# Fitting a nanobody to a bleomycin resistance protein

How do you grip a surface that is greasy in one place and polar in the next? This site on a bacterial bleomycin resistance protein posed that problem. An indole, a proline ring and valines lay among charged side chains and backbone groups, which give up water cheaply only if offered another partner.

The target sequence: MPNTIEFCHAIPVMPALDLSKAIAFYEQQLGFIKKFVYDDYVGISRGSVEVHLWLCNDPQIPENTSCRINVKNIEELYEEYWRANVIHPNGKLVVKPWGLKEFVILDLNRNAIHFAETVL

The starting nanobody: QVQLVESGGGLVQAGGSLRLSCAASGFTVSGLPIAWYRQAPGKEREWVAAIIGSGNTTKYADSVKGRFTISRDNAKNTVYLQMNSLKPEDTAVYYCYVDGHRVYWGQGTQVTVSA

Backbone model:
């Protein structure tokens, strides 16, 4: 049988200004768990989604960084994050013209995380 | 400082036309996904027209297809919604929306269509 190239996953690598505070935020507010911790680099996960954080000393970098995470049951996730008080007023859950329902949060350093689910 | 400002709303009789404008400042709308949303009282905010993709592909909700036209003037950094053959059910606050690295909403402009 021929060898077939398979792309499996992507892991967003995002800046954090303080890794200990970032881990605490992602665990306590967003329901992630630690996977590994090094002095300047950490991995966190929730379900099958993995995110890495690198230690950054420039606050402009997180301000201009984002990622997109596909989820299922986005309405329930939105309610969870609403109760955790992490939903930005501009990041309301809406249906987008490209067939996704989406909302946006900012993490503690203002990295933007877009959560999305296919409608229908 | 990033800002979207809508204008052109108002009161119009059924069958009439209005042209909404959305002026962007602090960033460039060229090449970004853009949309007009509307929200009637007690209802969810819904998109009605969009420009998506780098090729300026347009999309319309079924309820407005053939009556509304979205366009962009890159020189003026402005997005438009031409609304023709207006119906009372088009009454809503209309919002300009730009998607990208961040998401941006305008303040909204009221459109009221009388029978």
């Amino acid at each position: 049988m021929p060898n077939t190239i398979e792309f499996c996953h992507a892991i967003p690598v995002m800046p954090a200004l303080d890794l200990s505070k970032a881990i605490a935020f992602y665990e306590q507010q967003l329901g992630f768990i630690k996977k590994f911790v090094y002095d300047d680099y950490v991995g966190i996960s929730r379900g099958s989604v993995e995110v890495h954080l690198w230690l950054c000393n420039d606050p402009q970098i997180p301000e201009n960084t984002s990622c997109r995470i596909n989820v299922k049951n986005i309405e329930e996730l939105y309610e969870e994050y609403w109760r955790a008080n992490v939903i930005h007023p501009n990041g309301k859950l809406v249906v987008k013209p490209w067939g996704l329902k989406e909302f946006v949060i900012l993490d503690l350093n203002r990295n933007a995380i877009h959560f999305a689910e296919t409608v229908l | 400082q990033v800002q979207l400002v809508e204008s052109g709303g108002g009161l119009v009789q059924a069958g009439g036309s209005l042209r909404l404008s959305c002026a962007a400042s602090g960033f460039t709308v060229s090449g970004l996904p853009i949309a007009w949303y509307r929200q009637a009282p007690g209802k969810e905010r819904e998109w009605v027209a969009a420009i998506i993709g780098s090729g300026n592909t347009t999309k319309y909700a079924d309820s407005v297809k053939g009556r509304f036209t979205i366009s962009r003037d890159n020189a003026k950094n402005t997005v438009y919604l031409q609304m023709n053959s207006l119906k009372p059910e088009d009454t809503a606050v209309y919002y300009c929306y730009v998607d990208g690295h961040r998401v941006y909403w305008g303040q909204g402009t009221q459109v009221t269509v009388s029978a």

Every structure and effect on binding here came from a model, with nothing tested at the bench. Numbering runs sequentially along each chain, without an antibody scheme. Every change was made in the binder, and each trial was compared with the current lead.

At the outset, the binder's CDR1, CDR2 and framework met the target from Val94 to Trp98. Its CDR3 reached from the target's Lys96 across to the stretch from Glu63 to Ser66.

## The exposed tryptophan

We began in CDR1 with p.Pro33Leu, which was predicted to bind worse. Leucine lay against the target's Trp98, as proline had. The binder's Ala50 and Lys59 gained contact with that indole, but its Asp99 lost it, and its Tyr97 stopped hydrogen bonding to the target's Lys96. The cost may have come from this rearrangement of the neighbors.

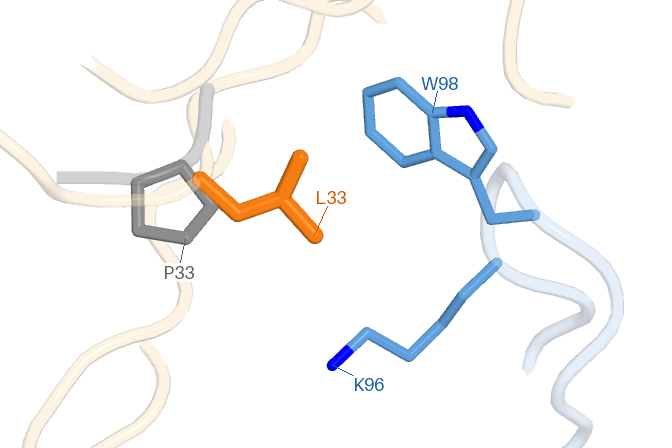
The p.Pro33Leu change beside the target's Lys96 and Trp98, with the old side chain gray, the new one orange and target residues blue. Here and below, any dashes link polar atoms that lie close in one sampled model; only those that persist from model to model count as bonds in the text.

## The serine pocket and the proline ring

Next came p.His101Asn in CDR3, and it was superior by the score. Histidine had pressed against the target's Asn64, Thr65 and Ser66. Asparagine gave up that packing and the bond to the Thr65 backbone, yet kept hydrogen bonds to the target's Ser66, Asn64 backbone and, through its own main chain, His114. A compact polar group apparently suited this spot better than a ring. This became the current lead.

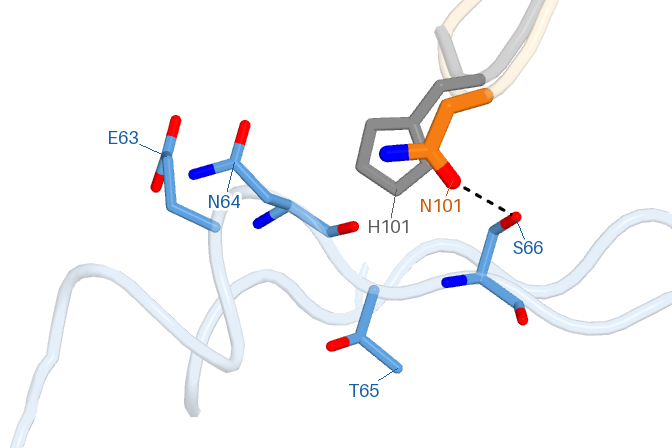
The p.His101Asn change with the target's Glu63, Asn64, Thr65 and Ser66.

The third trial combined p.Ala50Ile, p.Asn101Tyr and p.Val103Leu, and was computed to be strongly unfavorable. The model could not place the binder reliably. Ala50 in CDR2 had touched the target's Pro97, and Val103 in CDR3 the target's Val104. All the replacements were larger, so crowding was plausible, though no single culprit emerged.

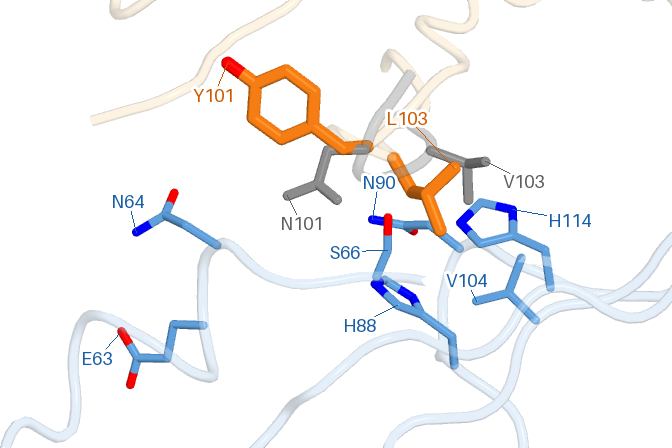
The p.Val103Leu and p.Asn101Tyr changes near the target's Asn64, Ser66, Val104 and His114.

With p.Ala35Val, p.Ile52Tyr and p.Asn101Asp, the nanobody was predicted to bind better. In CDR1, valine rested on the target's Pro97, which alanine had only grazed. In CDR2, tyrosine took over isoleucine's contact with the target's Trp98. Aspartate kept the bonds to the target's Ser66 and His114 but lost the one to Asn64, while framework Arg45 gained contact with the target's Lys92. Fuller nonpolar packing may have helped, but the credit could not be divided. All three changes were carried forward.

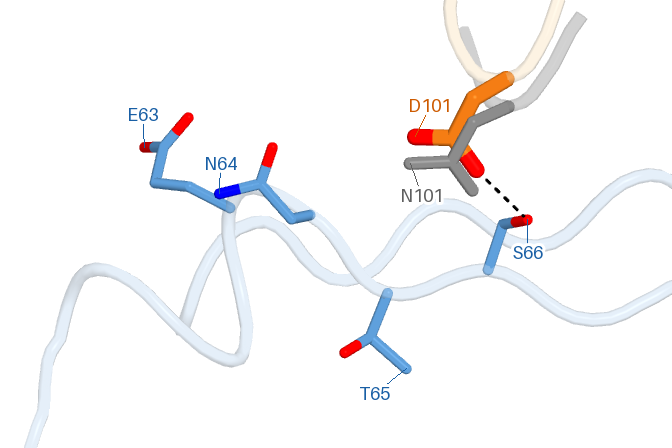
The p.Asn101Asp change beside the target's Glu63, Asn64, Thr65 and Ser66.

## Around the target's lysine

Then p.Ala50Glu, p.Tyr97Met and p.Val103Ile together proved far inferior by the score, and no dependable complex emerged. Glutamate brought a charge to a position facing the target's nonpolar Pro97. Methionine removed the CDR3 ring and hydroxyl that had engaged the target's Lys96, and isoleucine added bulk by the target's Val104. Any of these could have been responsible.

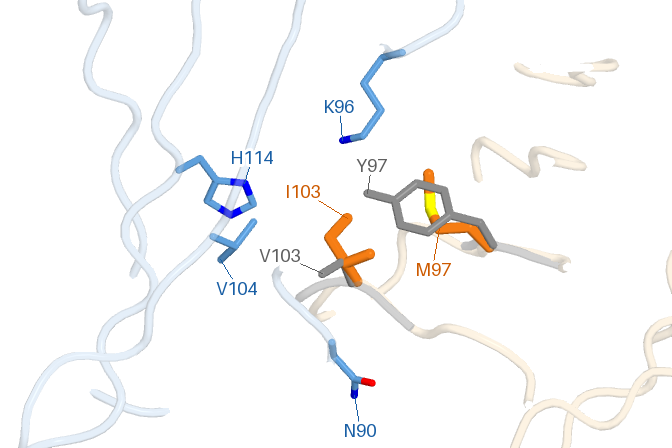
The p.Val103Ile and p.Tyr97Met changes laid onto the earlier design's pose, with the target's Asn90, Lys96, Val104 and His114.

A trial of p.Asp99Ile, p.Gly100Thr and p.Asp101His was predicted to bind much worse. Its docking was too uncertain to read. Isoleucine could not replace Asp99's salt bridge to the target's Lys96, threonine restricted a flexible glycine that had skimmed the target's His114, and histidine restored the ring at position 101.

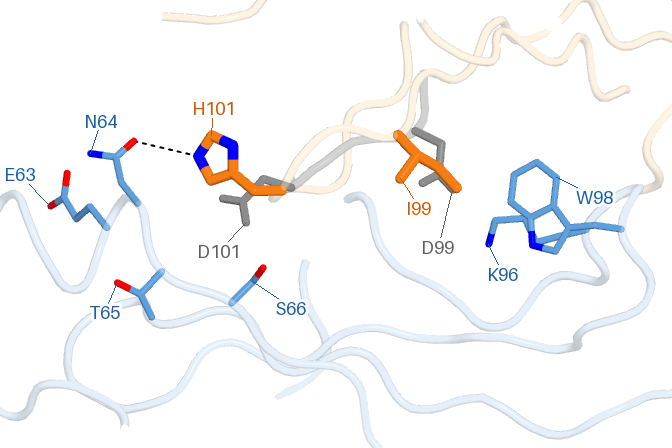
The p.Asp101His and p.Asp99Ile changes with the target's Asn64, Ser66, Lys96 and Trp98.

The model computed p.Pro33Ile, p.Lys59Gly and p.Asp101Ser to be very unfavorable as a set. Isoleucine still met the target's Trp98, but glycine dropped the CDR2 lysine's bond to the target's Pro97 backbone. Serine leaned on the target's Asn64 and lost the bonds to Ser66 and His114. Although the binder's Gly100 picked up His114, its Arg102 let go of the target backbone at Pro62, Thr65 and Arg110, suggesting that the loop had shifted.

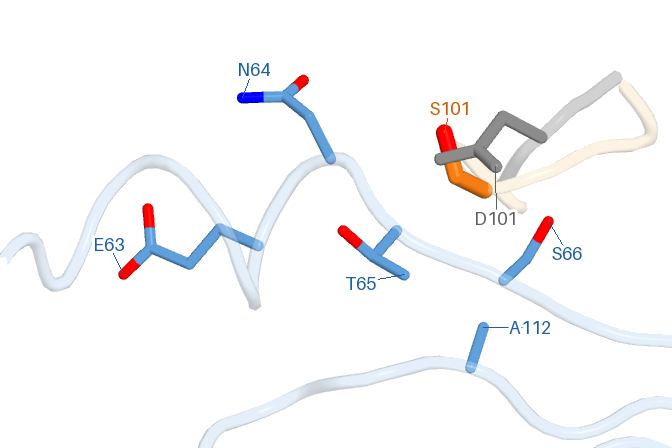
The p.Asp101Ser change among the target's Glu63, Asn64, Thr65, Ser66 and Ala112.

On its own, p.Asp99Ser was predicted to bind far worse. Aspartate had paired with the target's Lys96 and lain against Trp98, whereas serine merely brushed the indole. The binder's Arg45 also moved from the target's Lys92 to Val94. Removing the charge should have relieved repulsion from the target's nearby Glu102, so the salt bridge and packing were probably worth much more than that relief.

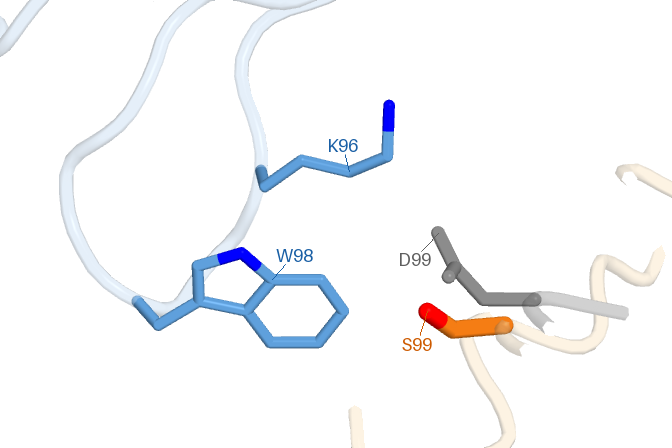
The p.Asp99Ser change facing the target's Lys96 and Trp98.

## The backbone carbonyls near the helix

By the score, the combination of p.Tyr52Trp, p.Asp99Asn and p.Arg102Tyr was greatly inferior. The new tryptophan and asparagine both touched the target's Trp98, as did the binder's Val35, but the salt bridge was gone. Arg102 in CDR3 had bonded to the target backbone at Pro62, Glu63, Thr65 and Arg110, and tyrosine found no lasting partner. The binder's Asp101 also lost the target's His114. Nonpolar contact seemingly could not make up for these polar losses.

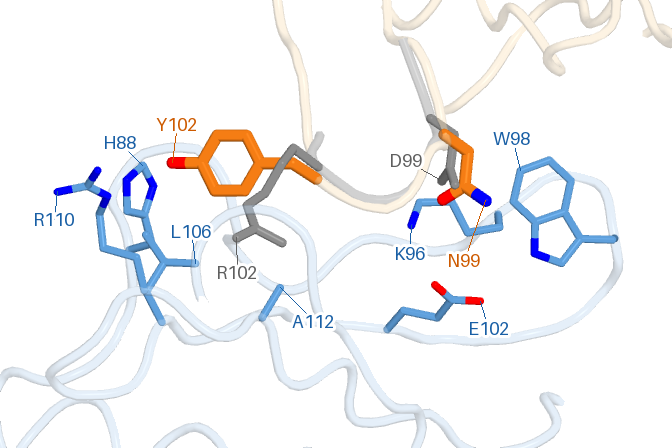
The p.Arg102Tyr and p.Asp99Asn changes with the target's Lys96, Trp98, Glu102, Arg110 and Ala112.

The single change p.Arg102Lys was computed to be unfavorable. Lysine kept the positive charge but traded the whole backbone network, and packing on the target's Ala112, for a hydrogen bond to the target's Asn64. Arginine's flat guanidinium can donate to several carbonyls across a wide span, and that geometry probably mattered beyond charge alone.

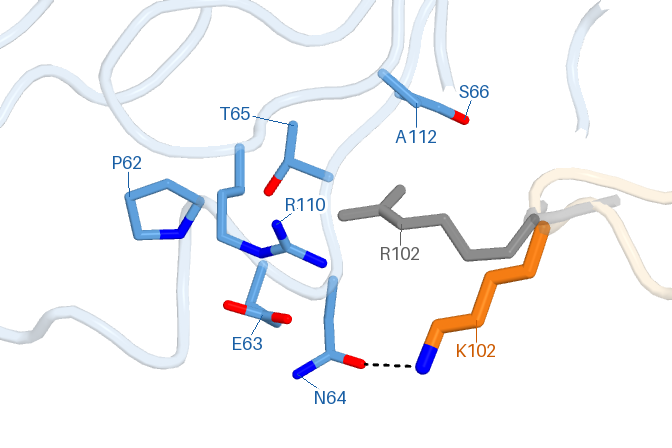
The p.Arg102Lys change surrounded by the target's Pro62 to Ser66, Arg110 and Ala112.

When p.Tyr52Asn, p.Arg102Gly and p.Val103Thr were made together, predicted binding was much worse. Asparagine no longer held the target's Trp98, and glycine had no side chain to offer the carbonyls. Threonine sat only loosely near the target's Asn90, Val104 and His114. Contact had thinned in separate regions, so the blame could not be assigned.

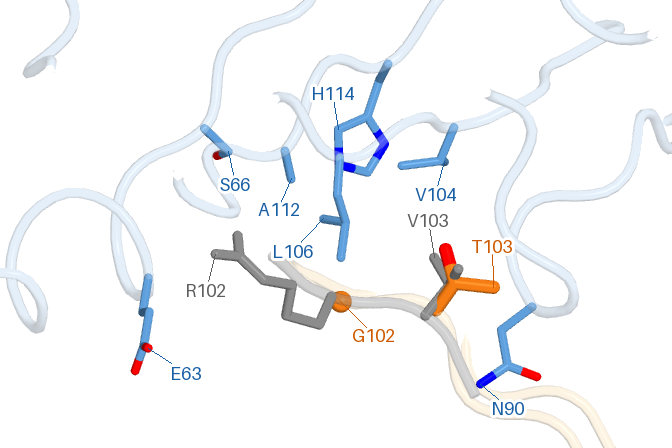
The p.Arg102Gly and p.Val103Thr changes near the target's Glu63, Asn90, Val104, Ala112 and His114.

## The asparagine loop and neighboring strands

The twelfth trial, with p.Pro33Ile, p.Tyr97Phe and p.Val103Thr, came out superior by the score. Isoleucine maintained contact with the target's Trp98, and phenylalanine lay along the target's Lys96 without tyrosine's hydrogen bond. Threonine, similar in shape to valine, exchanged packing on the target's Val104 for a bond to the Asn90 backbone. Framework Trp105 gained a main-chain bond to the target's Asn90 and replaced the binder's Arg45 against Lys92.

This design became the current lead. Both Ile33 and Thr103 had appeared in losing combinations, a reminder that a group's result is no verdict on each member.

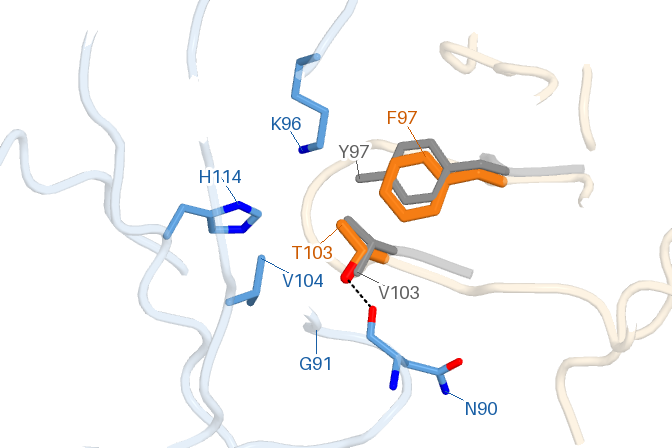
The p.Val103Thr and p.Tyr97Phe changes with the target's Asn90, Gly91, Lys96, Val104 and His114.

After that, p.Tyr52Ile, p.Thr57Asn and p.Asp101Pro yielded a design predicted to bind worse. Isoleucine fell away from the target's Trp98, while CDR2 position 57 had no steady partner before or after. Proline preserved the main-chain bond to the target's His114 but could not bond to Ser66. The binder's Arg102 lost the target's Thr65 and its Trp105 lost Lys92, so several small losses may have added up.

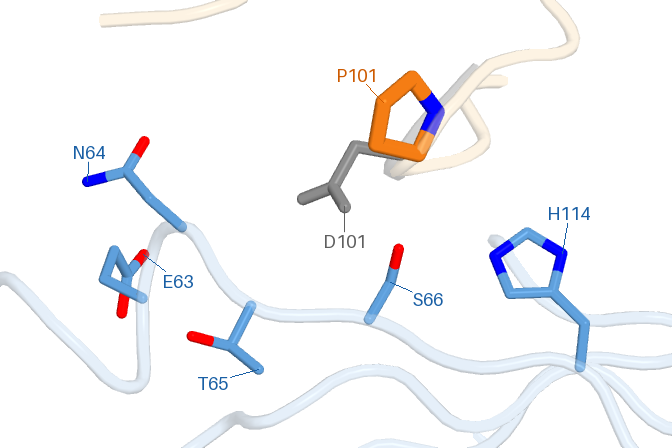
The p.Asp101Pro change beside the target's Glu63 to Ser66 and His114.

Combining p.Asp99Tyr, p.Thr103Val and p.Tyr104Asp was computed to be highly unfavorable, and left the binder's placement unresolved. The changes removed the partner of the target's Lys96, withdrew the hydroxyl by the target's Asn90, and put a charge in place of a CDR3 ring. Losing Asp99 had already been costly alone, although the others may have contributed.

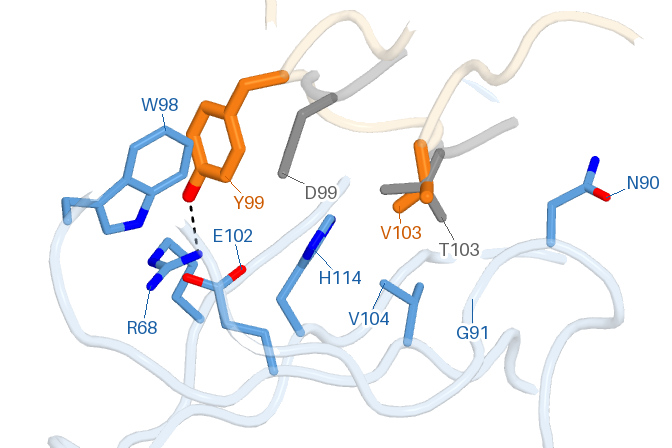
The p.Asp99Tyr and p.Thr103Val changes with the target's Arg68, Asn90, Trp98, Glu102 and Val104.

For p.Ile33Met, p.Asp101Thr and p.Thr103Ser, the verdict was far inferior by the score. Methionine still reached the target's Trp98, though the binder's Asp99 no longer did. Threonine at 101 kept the bond to the target's His114 but missed Ser66, and serine at 103 lost the bond to the target's Asn90. Simply having a hydroxyl evidently did not ensure a bond at either position.

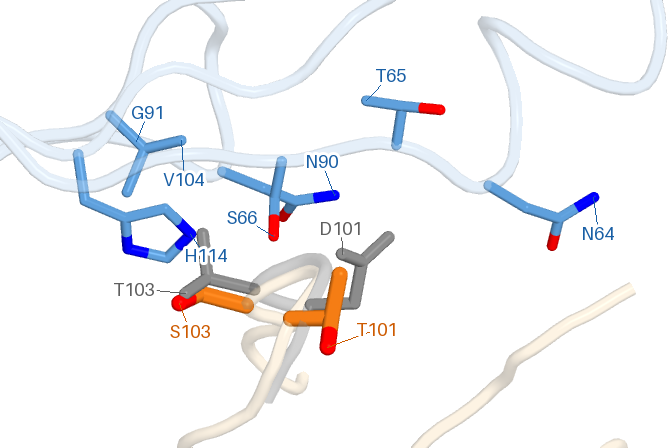
The p.Asp101Thr and p.Thr103Ser changes near the target's Asn64, Ser66, Asn90, Val104 and His114.

With p.Tyr104Ser alone, the nanobody was predicted to bind far worse. No trustworthy arrangement was found. The tyrosine had hardly touched the target's Asn90, so the contacts did not explain this result. Perhaps its ring supported the shape of CDR3.

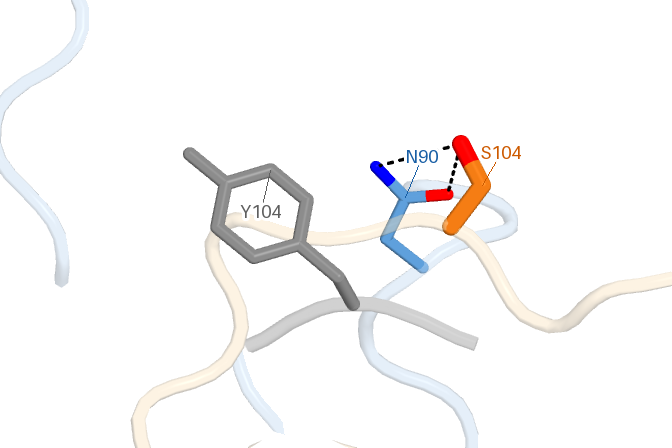
The p.Tyr104Ser change next to the target's Asn90.

## Across the face from CDR2 to CDR3

The set p.Lys59Pro, p.Asp99Gly and p.Asp101Glu was computed to be severely unfavorable. The model settled on no convincing complex. Proline removed the lysine that had held the target's Pro97, and glycine abolished the salt bridge. Glutamate kept the charge at position 101 but added length, which may have been awkward beside the target's Ser66.

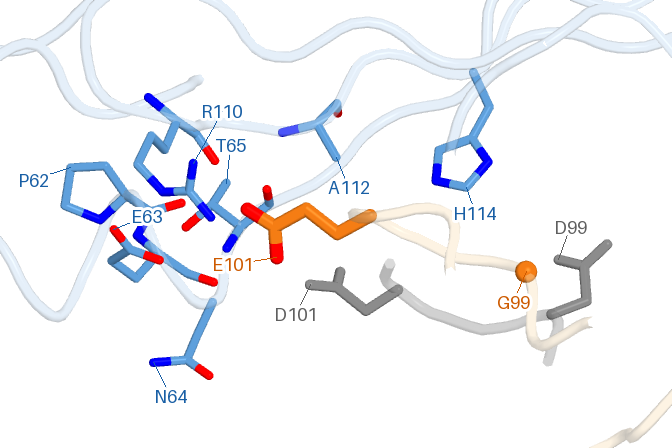
The p.Asp101Glu and p.Asp99Gly changes laid onto the earlier design's pose, with the target's Pro62 to Thr65, Arg110 and His114.

The change p.Arg102Pro was predicted to bind much worse. Again the binding geometry was uncertain. In the current lead, arginine had bonded to the target backbone while lying against the target's Glu63, Leu106 and Ala112. Proline offered neither the donors nor the reach, and may also have bent the loop.

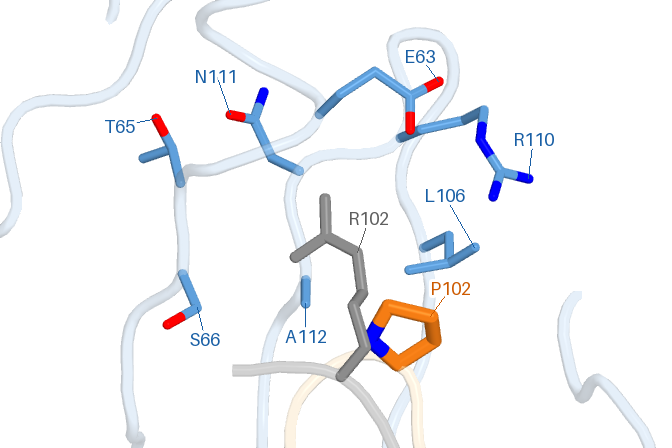
The p.Arg102Pro change laid onto the earlier design's pose, with the target's Glu63, Thr65, Leu106, Arg110 and Ala112.

## What the target asked of a binder

The best design overall came from the twelfth trial. It differed from the start by p.Pro33Ile, p.Ala35Val, p.Ile52Tyr, p.Tyr97Phe, p.His101Asp and p.Val103Thr, and was predicted to bind far better, with a confidently modelled interface.

Its sequence: QVQLVESGGGLVQAGGSLRLSCAASGFTVSGLIIVWYRQAPGKEREWVAAIYGSGNTTKYADSVKGRFTISRDNAKNTVYLQMNSLKPEDTAVYYCFVDGDRTYWGQGTQVTVSA

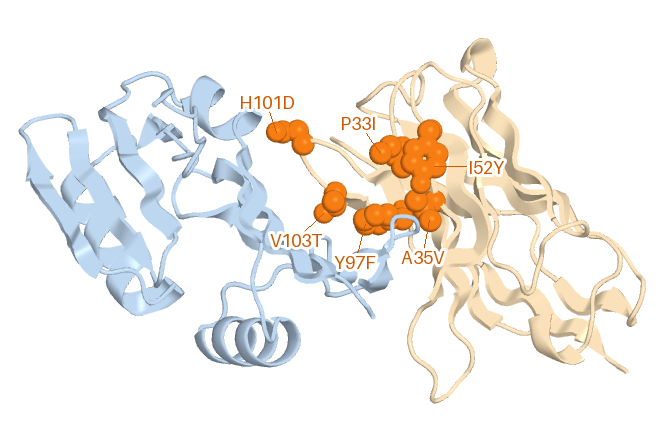
The whole final complex, with the target pale blue, the binder pale orange and side chains that differ from the start as orange spheres.

The predictions favored a polar core in the binder's CDR3: aspartate at 99 for the target's Lys96, and arginine at 102 for the target's backbone carbonyls. Both were worth keeping despite like charges nearby. At binder position 101 they favored a short amide or carboxylate able to bond to the target's Ser66. Tyrosine at binder position 104 also mattered, though it made little contact.

Around that core, the favored design covered the target's Trp98 with Ile33 and Tyr52, and the target's Pro97 with Val35, Trp47, Ala50 and Lys59. Its Phe97 lay along the target's Lys96, its Thr103 and Trp105 held the target's Asn90, and its Tyr37 met the target's Val94 and Val95. The new residues among these had arrived in groups, so their individual worth remained uncertain.

The predictions argued most directly against replacing the binder's Asp99, Arg102 or Tyr104, even when lysine preserved the arginine's charge, and against leucine at 33. More tentatively, they discouraged enlarging positions 50 and 103, removing Lys59, or putting a bulky or hydroxyl-bearing side chain at 101.